# Substitutions in a minibinder against a mycobacterial PE domain-containing protein

The target is a PE domain-containing protein from Mycobacteriaceae.

Target sequence: MSADGYVSQIERVLSSAVSIFPDPSNSVEWVGFARPTIEAGPGGGGRLAEALDQSHAEYARMTAEAEVVHAAIRDAAQSAADSARQAAQDMSGIRDAAHSQGSAIMPSEDLANAEPHDLKLLVETMDSKLEAAQNVIASTRDQFEQAAARLRARL

Starting binder sequence: MKSKKSSKKKYKNRILSKFIKRRIRQRGKQIIDLKEEGPEELLNVVKAVLKIDISDEDAEILLQLMLILEQSMKKIKELKKELEEEEEEEEEEE

Predicted structure:
Amino acid sequence: MSADGYVSQIERVLSSAVSIFPDPSNSVEWVGFARPTIEAGPGGGGRLAEALDQSHAEYARMTAEAEVVHAAIRDAAQSAADSARQAAQDMSGIRDAAHSQGSAIMPSEDLANAEPHDLKLLVETMDSKLEAAQNVIASTRDQFEQAAARLRARL
Amino acid sequence: MKSKKSSKKKYKNRILSKFIKRRIRQRGKQIIDLKEEGPEELLNVVKAVLKIDISDEDAEILLQLMLILEQSMKKIKELKKELEEEEEEEEEEE
């Protein structure tokens, strides 16, 4: 067993955790989902005649209801996608910190000759990074559950 | 003419290596357990909403979200498999 085996295993778990949330469109920023161009309001001087006022009011109500549904879907999807992007970024930072701090604690690859204090510090430091990763995932899971609840209200 | 100090240090570090591997496995399982329920639940709801009468624009939004969630589920399964394989390899080394 070498020092590379221990640190590499931790970095592998963190790298797998980074990839759990797909990189949104690779390096392309999430510009957000396009908002429909459908106007919610009436078409202005509704010259469909005043005799059709009831039909105009019904159309306006249906348009307003559709916009409420669209906003709920868009907001839930946007929130979930933003949370996935943020989690991927946070996990990448945790992985990079684990690598950098692991190298600082054990600049040599020889864990077999490491002093017990340095080995203990390495284990504690890597465990702290794994705990930070757990916290990122727990927060993202909560965001996904909130998005699911908002979408479920549309059923 | 064998070193006695080197043998004790190697044995001690082997014990520490097993402890570290077990800890990593435990944390990885905790990560997977935290992750699994959120994406699956949201994916199921997205699929259900796609079945009702919604606009084409809203369906496209949900299809994009579905792709993200399916990739997440796939990666969770892959991580689970890797951790189970590492657990079996660790037991064989004993």

All structures and outcomes described here are predicted by a model, and none has been measured experimentally.

## R27L + E41D + L65A

Q: In the binder's first helix, R27 contacts target D127, L130 and Q134, while E41 pairs with target R152 near the like-charged E145. L65, in its second helix, rests on target A77. What does replacing them do?

A: The modelled interaction gets much weaker than the starting design's, which remains the running best. The mutant has no reliable pose. Losing R27's salt bridge, shortening E41 and trimming L65 could each contribute.

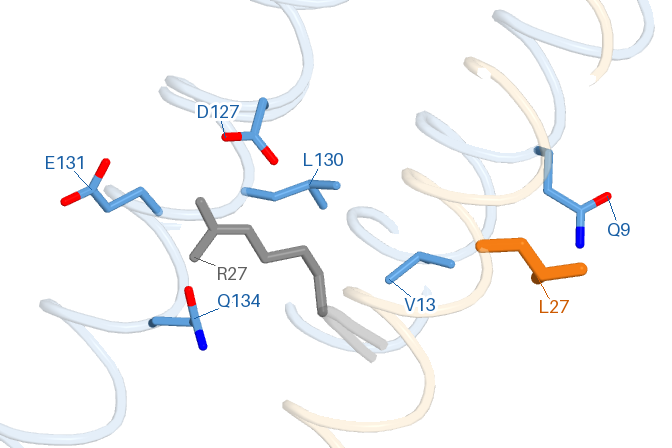
R27L near target D127, L130 and Q134, with the mutant overlaid on the earlier pose, the old side chain gray, the new one orange and target residues blue. These views use one predicted model apiece and draw its polar contacts as dashes; some don't hold up in repeat predictions, and the text doesn't count them.

## L42P + S72Y

Q: Binder L42 lies against target F144, A147 and A148, and S72 hydrogen-bonds to the backbone of target I20. How do proline and tyrosine fare?

A: Far worse: the modelled interaction weakens, with no dependable placement. Proline probably disrupts the first helix, and tyrosine may not fit where serine approaches the target backbone.

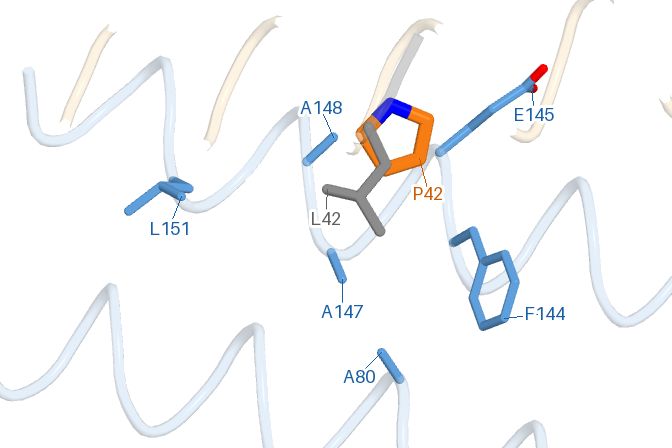
L42P beside target F144, A147 and A148.

## R23K + V45D + A48E

Q: Binder R23 forms a salt bridge with target D127. V45 touches target A148, L151 and R152, and A48 touches target L155. What follows from these substitutions?

A: A much weaker modelled interaction, without a settled pose. Lysine preserves the positive charge, so the likelier problem is placing carboxylates against the target's leucines.

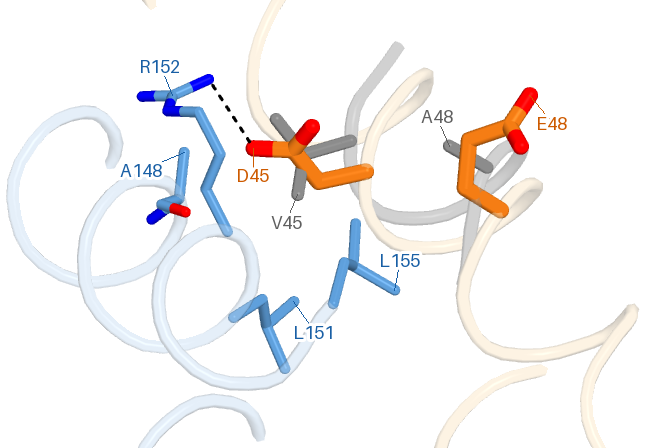
V45D + A48E near target A148, L151, R152 and L155.

## I52D + Q64L + E86H

Q: Binder I52 meets target L155, Q64 meets target F33, and E86 makes polar bonds to target Q9 and R12. How does this mutant compare?

A: Its modelled interaction is far weaker, and its position is uncertain. Aspartate is poorly suited to a leucine contact and histidine probably forfeits the salt bridge, though neither is tested alone.

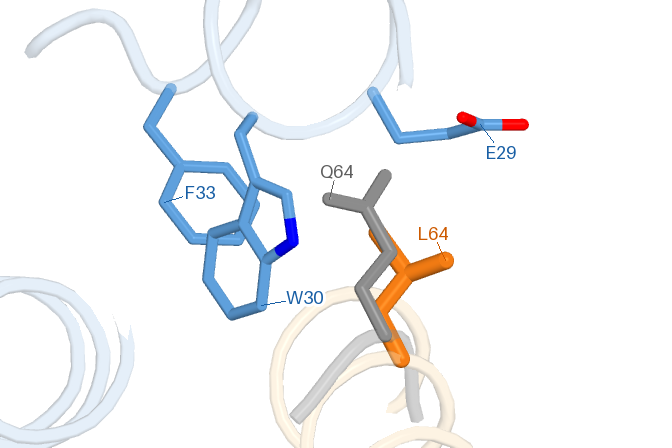
Q64L near target E29, W30 and F33.

## V49M + I68F

Q: Binder V49 sits against target L151 and L155, and I68 against target P22 and W30. What happens with larger hydrophobic residues?

A: The modelled interaction gets stronger, making this the running best. M49 keeps both leucines and also reaches target I73. F68 retains target P22 and exchanges W30 for A84 and F144. Either or both may fill nonpolar space left open by the shorter side chains.

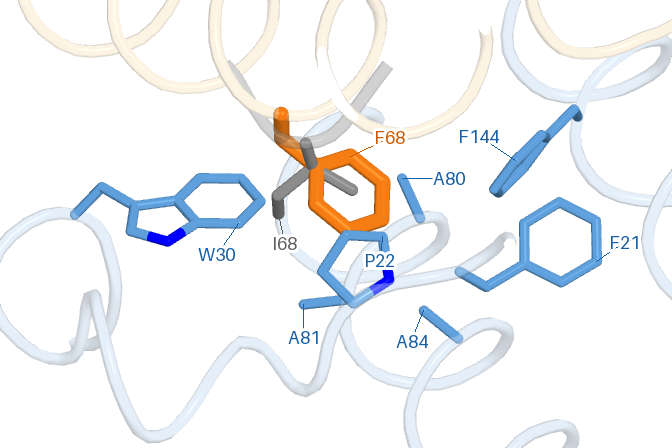
I68F among target P22, W30, A84 and F144.

## D33Y + V46M + D58M

Q: Binder D33 has no lasting target contact, and V46 only grazes target L151. D58 hydrogen-bonds to target H70 and lies against I73. What is the result?

A: The modelled interaction weakens sharply, leaving no trustworthy pose. Methionine cannot reproduce D58's hydrogen bond, a plausible cause, although added bulk at 33 or 46 could also matter.

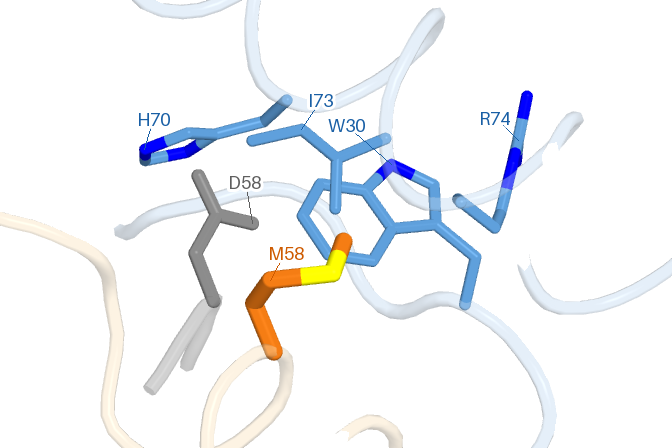
D58M beside target H70 and I73.

## R23V + I24M + R27V

Q: Binder R23 and R27 both pair with target D127, and I24 nestles against target Y6, Q9 and I10. Can these nonpolar substitutions serve?

A: The modelled interaction becomes much weaker. No clear pose emerges, perhaps because target D127 loses its positive partners and valine is also a poor helix former.

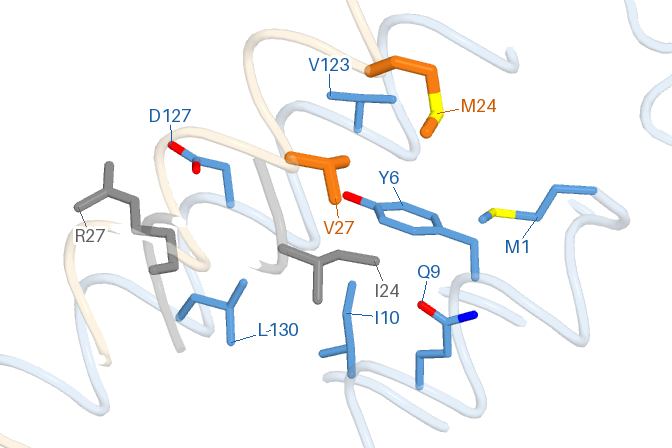
I24M + R27V near target Y6, Q9, I10, D127 and L130, with the mutant overlaid on the earlier pose.

## R23Y + P39N + L42V

Q: Binder R23 pairs with target D127, P39 rests on target F144, and L42 covers target A147 and A148. What does this combination do?

A: It greatly weakens the modelled interaction, and the binder cannot be placed reliably. A salt bridge is removed while nonpolar contacts become polar or shorter, so several causes are plausible.

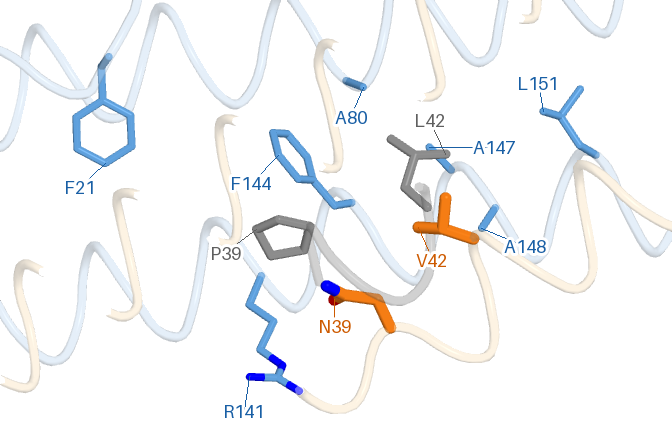
P39N + L42V near target F144, A147 and A148.

## K9Y + L42F + V46W

Q: Binder K9 touches target A112 and bonds to the backbone of N113. L42 covers target A147 and A148, while V46 brushes L151. How do aromatic rings fare here?

A: The modelled interaction is much weaker, with no convincing pose. Rings at 42 and 46, a helical turn apart, may crowd the target helix.

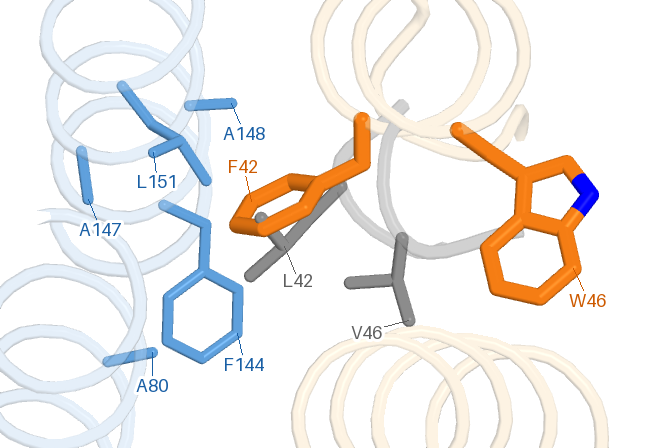
L42F + V46W facing target A147, A148 and L151.

## K9E + V45A + K47N

Q: Binder K9 contacts target A112 and N113, V45 contacts target A148, L151 and R152, and K47 has no regular partner. What changes?

A: The modelled interaction is about the same, so the running best stands. Neither E9 nor N47 holds a target contact, while A45 keeps target A148 and L151. Binder E41 loses its salt bridge, and M49 gains target R154. K9's contacts appear dispensable, unless gains mask their loss.

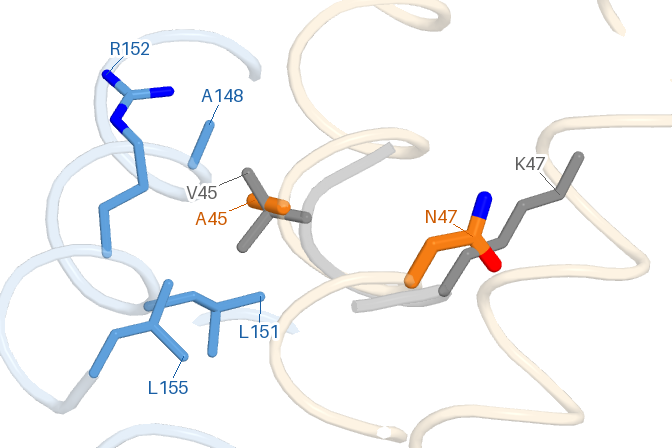
V45A + K47N near target A148, L151 and R152.

## V45A + F68Y

Q: Binder V45 lies on target A148, L151 and R152, and F68 on target P22, A84 and F144. What comes of shrinking one and adding a hydroxyl to the other?

A: A stronger modelled interaction, and a new running best. Y68 hydrogen-bonds to the backbone of target P22 and adds P24 and W30, giving up F144. A45 retains target A148 and L151, though binder E41 loses its salt bridge. Tyrosine seems suited to a site offering both packing and an exposed backbone, but its share of the gain is not isolated.

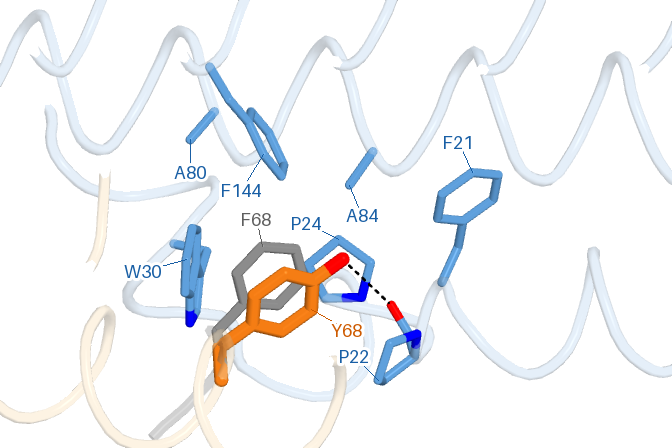
F68Y near target P22, P24, W30 and A84.

## I15A + G28A + L34T

Q: In the binder's first helix, I15 makes no consistent contact, G28 skims target V13, and L34 leans on target Q134. How does this mutant perform?

A: The modelled interaction strengthens, and all three substitutions join the running best. A28 now sits against target V13, T34 meets target A138, and A15 remains uninvolved. Binder K35 loses target I20, F21 and I137. Alanine in place of glycine may steady the helix while filling a small gap.

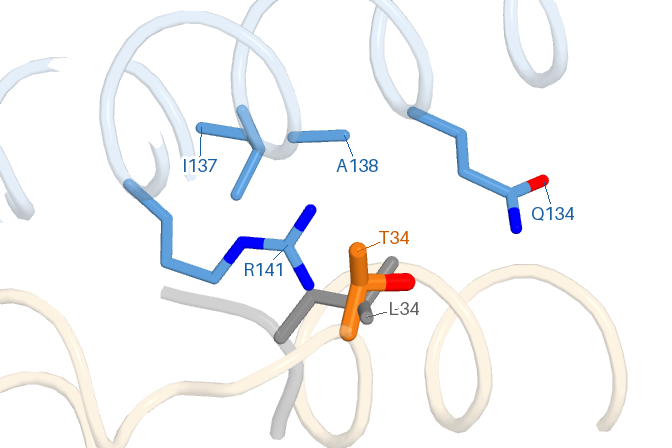
L34T near target Q134, I137 and A138.

## K21R + I32F

Q: Binder K21 only just reaches target Q9, and I32 has no stable partner. Do larger side chains make a difference?

A: Hardly any: the modelled interaction holds level, and the running best stays. R21 remains marginal. F32 gains target S16, A17 and I20, but binder T34 loses target A138 and L79 loses target I20, so gains and losses may cancel.

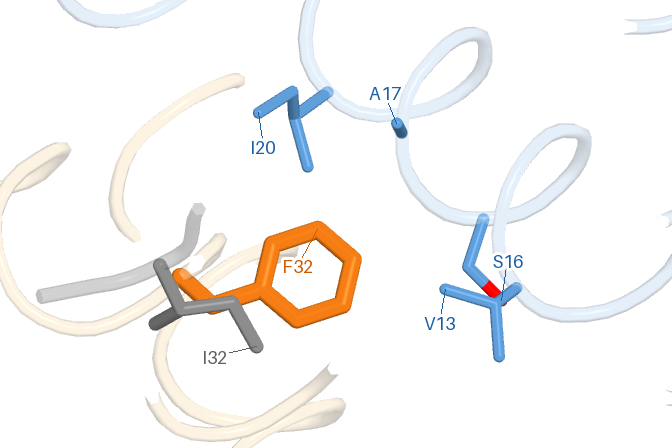
I32F beside target S16, A17 and I20.

## D53I + Y68F

Q: Binder D53, in the loop between the helices, has no persistent contact. Y68 touches target F21, P22, P24 and A84 and bonds to P22's backbone. What happens?

A: The modelled interaction gets much weaker, and the mutant is dropped. I53 reaches target I73, while F68 touches target P22, A80 and A84 without the hydrogen bond. Binder N13 and K35 also gain contacts. These changes do not readily explain so large a decline.

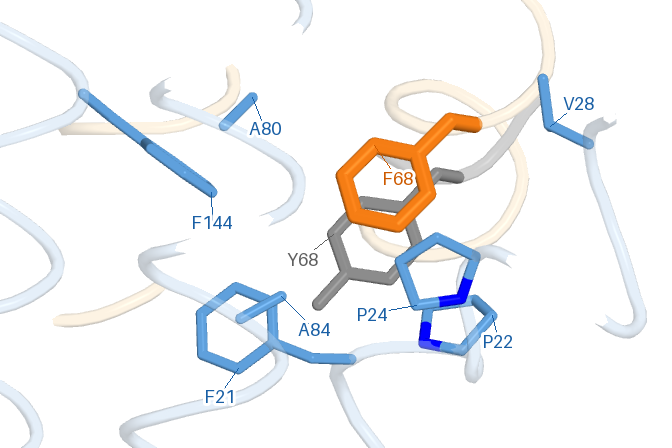
Y68F near target F21, P22, P24, A80 and A84.

## I20L + Q30K + Y68F

Q: Binder I20 rests on target Y6, Q30 grazes target Q134, and Y68 packs around target P22 and bonds to its backbone. What is the effect?

A: The modelled interaction is essentially unchanged, as is the running best. L20 adds target M1, K30 lies against target Q134, and F68 meets target P22, A84 and F144. Binder L16 gains target L111 as I31 loses target I137. Evidently Y68's hydrogen bond can be spared in this combination.

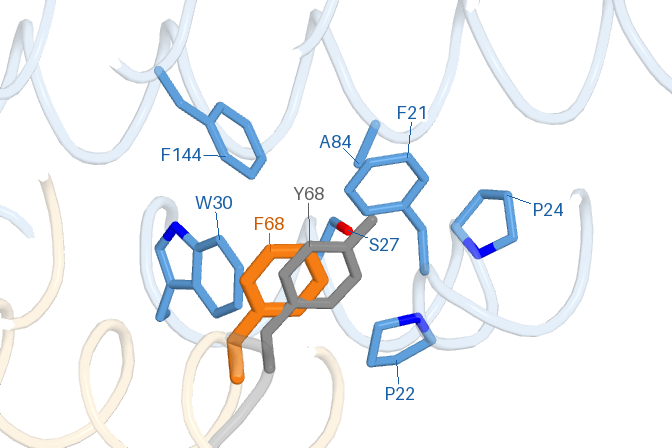
Y68F near target P22, A84 and F144.

## K35A + N44S + D53I

Q: Binder K35 lies against target R141, while N44 and D53 lack steady partners. How do these substitutions compare with the running best?

A: They make the modelled interaction stronger and are carried forward. A35 touches target F21, S44 hydrogen-bonds to target R152, and I53 meets target I73. Smaller shifts occur elsewhere, with binder T34 taking over target I137 from I31. Removing a positive charge beside target R141 may help, as may the new contacts. D53I alone seems unlikely to explain the decline with D53I + Y68F.

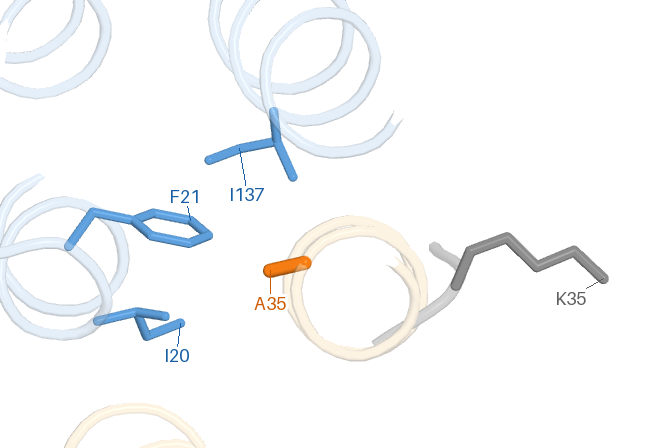
K35A near target I20, F21 and I137, with the earlier binder overlaid on the new pose.

## V46T + Q64N + E94S

Q: Binder V46 brushes target L151, Q64 rests on target W30, and the terminal E94 has no regular contact. What do smaller or more polar residues do?

A: They leave the modelled interaction about where it was, and the running best is retained. T46 and S94 remain peripheral, N64 merely skims target E29, and binder Y68 regains target A84. Q64's contact with W30 probably contributes little.

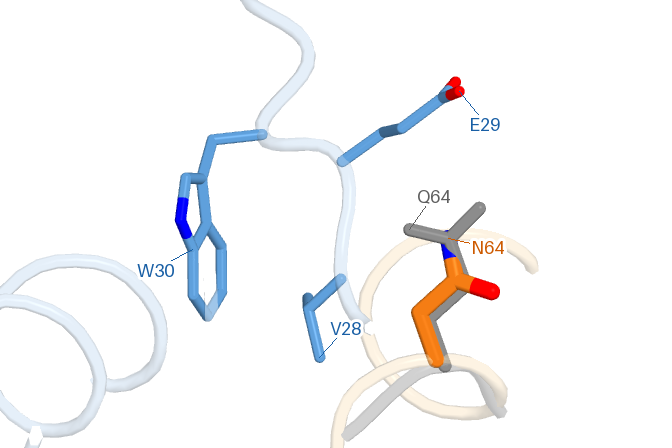
Q64N near target V28, E29 and W30.

## N13E + Y68F

Q: Binder N13 touches target A112. Y68 lies against target P22 and P24 and bonds to P22's backbone. How does this pair fare?

A: There is no appreciable change in the modelled interaction, so the running best stays. E13 keeps target A112 but approaches the like-charged D110. F68 loses the hydrogen bond and adds target F21 and A84, while binder A35 and P39 lose F21. Broader ring packing may offset the polar costs.

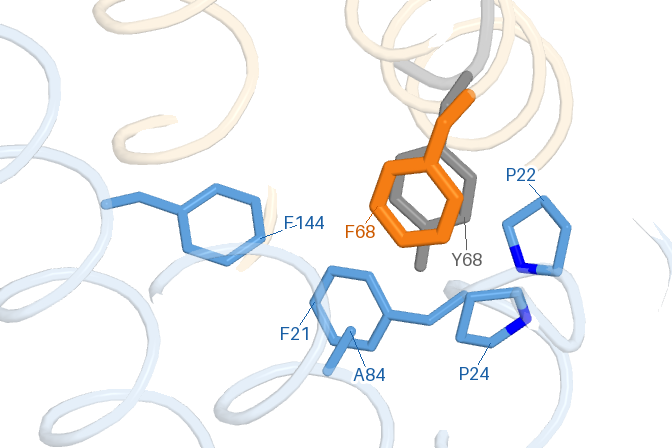
Y68F among target F21, P22, P24 and A84.

## The overall best design

The best design carries I15A + G28A + L34T + K35A + N44S + V45A + V49M + D53I + I68Y. Its modelled interaction is much stronger than the starting design's, and its interface is predicted with confidence.

Final binder sequence: MKSKKSSKKKYKNRALSKFIKRRIRQRAKQIIDTAEEGPEELLSAVKAMLKIIISDEDAEILLQLMLYLEQSMKKIKELKKELEEEEEEEEEEE

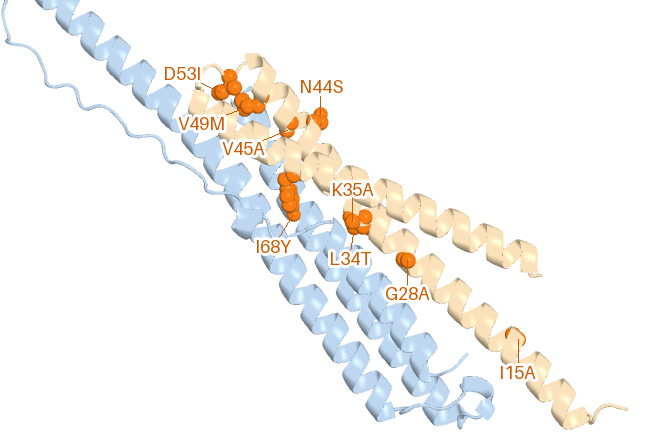
The final complex, with the target pale blue, the binder pale orange and side chains that differ from the start shown as orange spheres.

## What this target wants from a binder

The predictions favor nonpolar packing along the target's last helix, from F144 to L155, supplied by binder P39, L42, A45, A48, M49 and I52. Binder M49, I53, I61 and L62 gather around target I73, and I24 covers target Y6, Q9 and I10. Small residues suit binder positions 28, 34, 35 and 45. Position 68 favors an aromatic ring against target P22. Tyrosine adds a backbone hydrogen bond, but phenylalanine performs comparably in some combinations.

The favored polar contacts pair binder R23 and R27 with target D127 and E131, E37 with target R141, E41 and S44 with target R152, and E86 with target R12. Binder D58 hydrogen-bonds to target H70, and S72 to the backbone of target I20.

The predictions disfavor acidic residues at binder positions 45, 48 and 52, bulky residues at 46 and 72, and replacement of R23, R27, L42 or D58. Each of these appears only alongside other substitutions, so the cautions are inferences from whole mutants.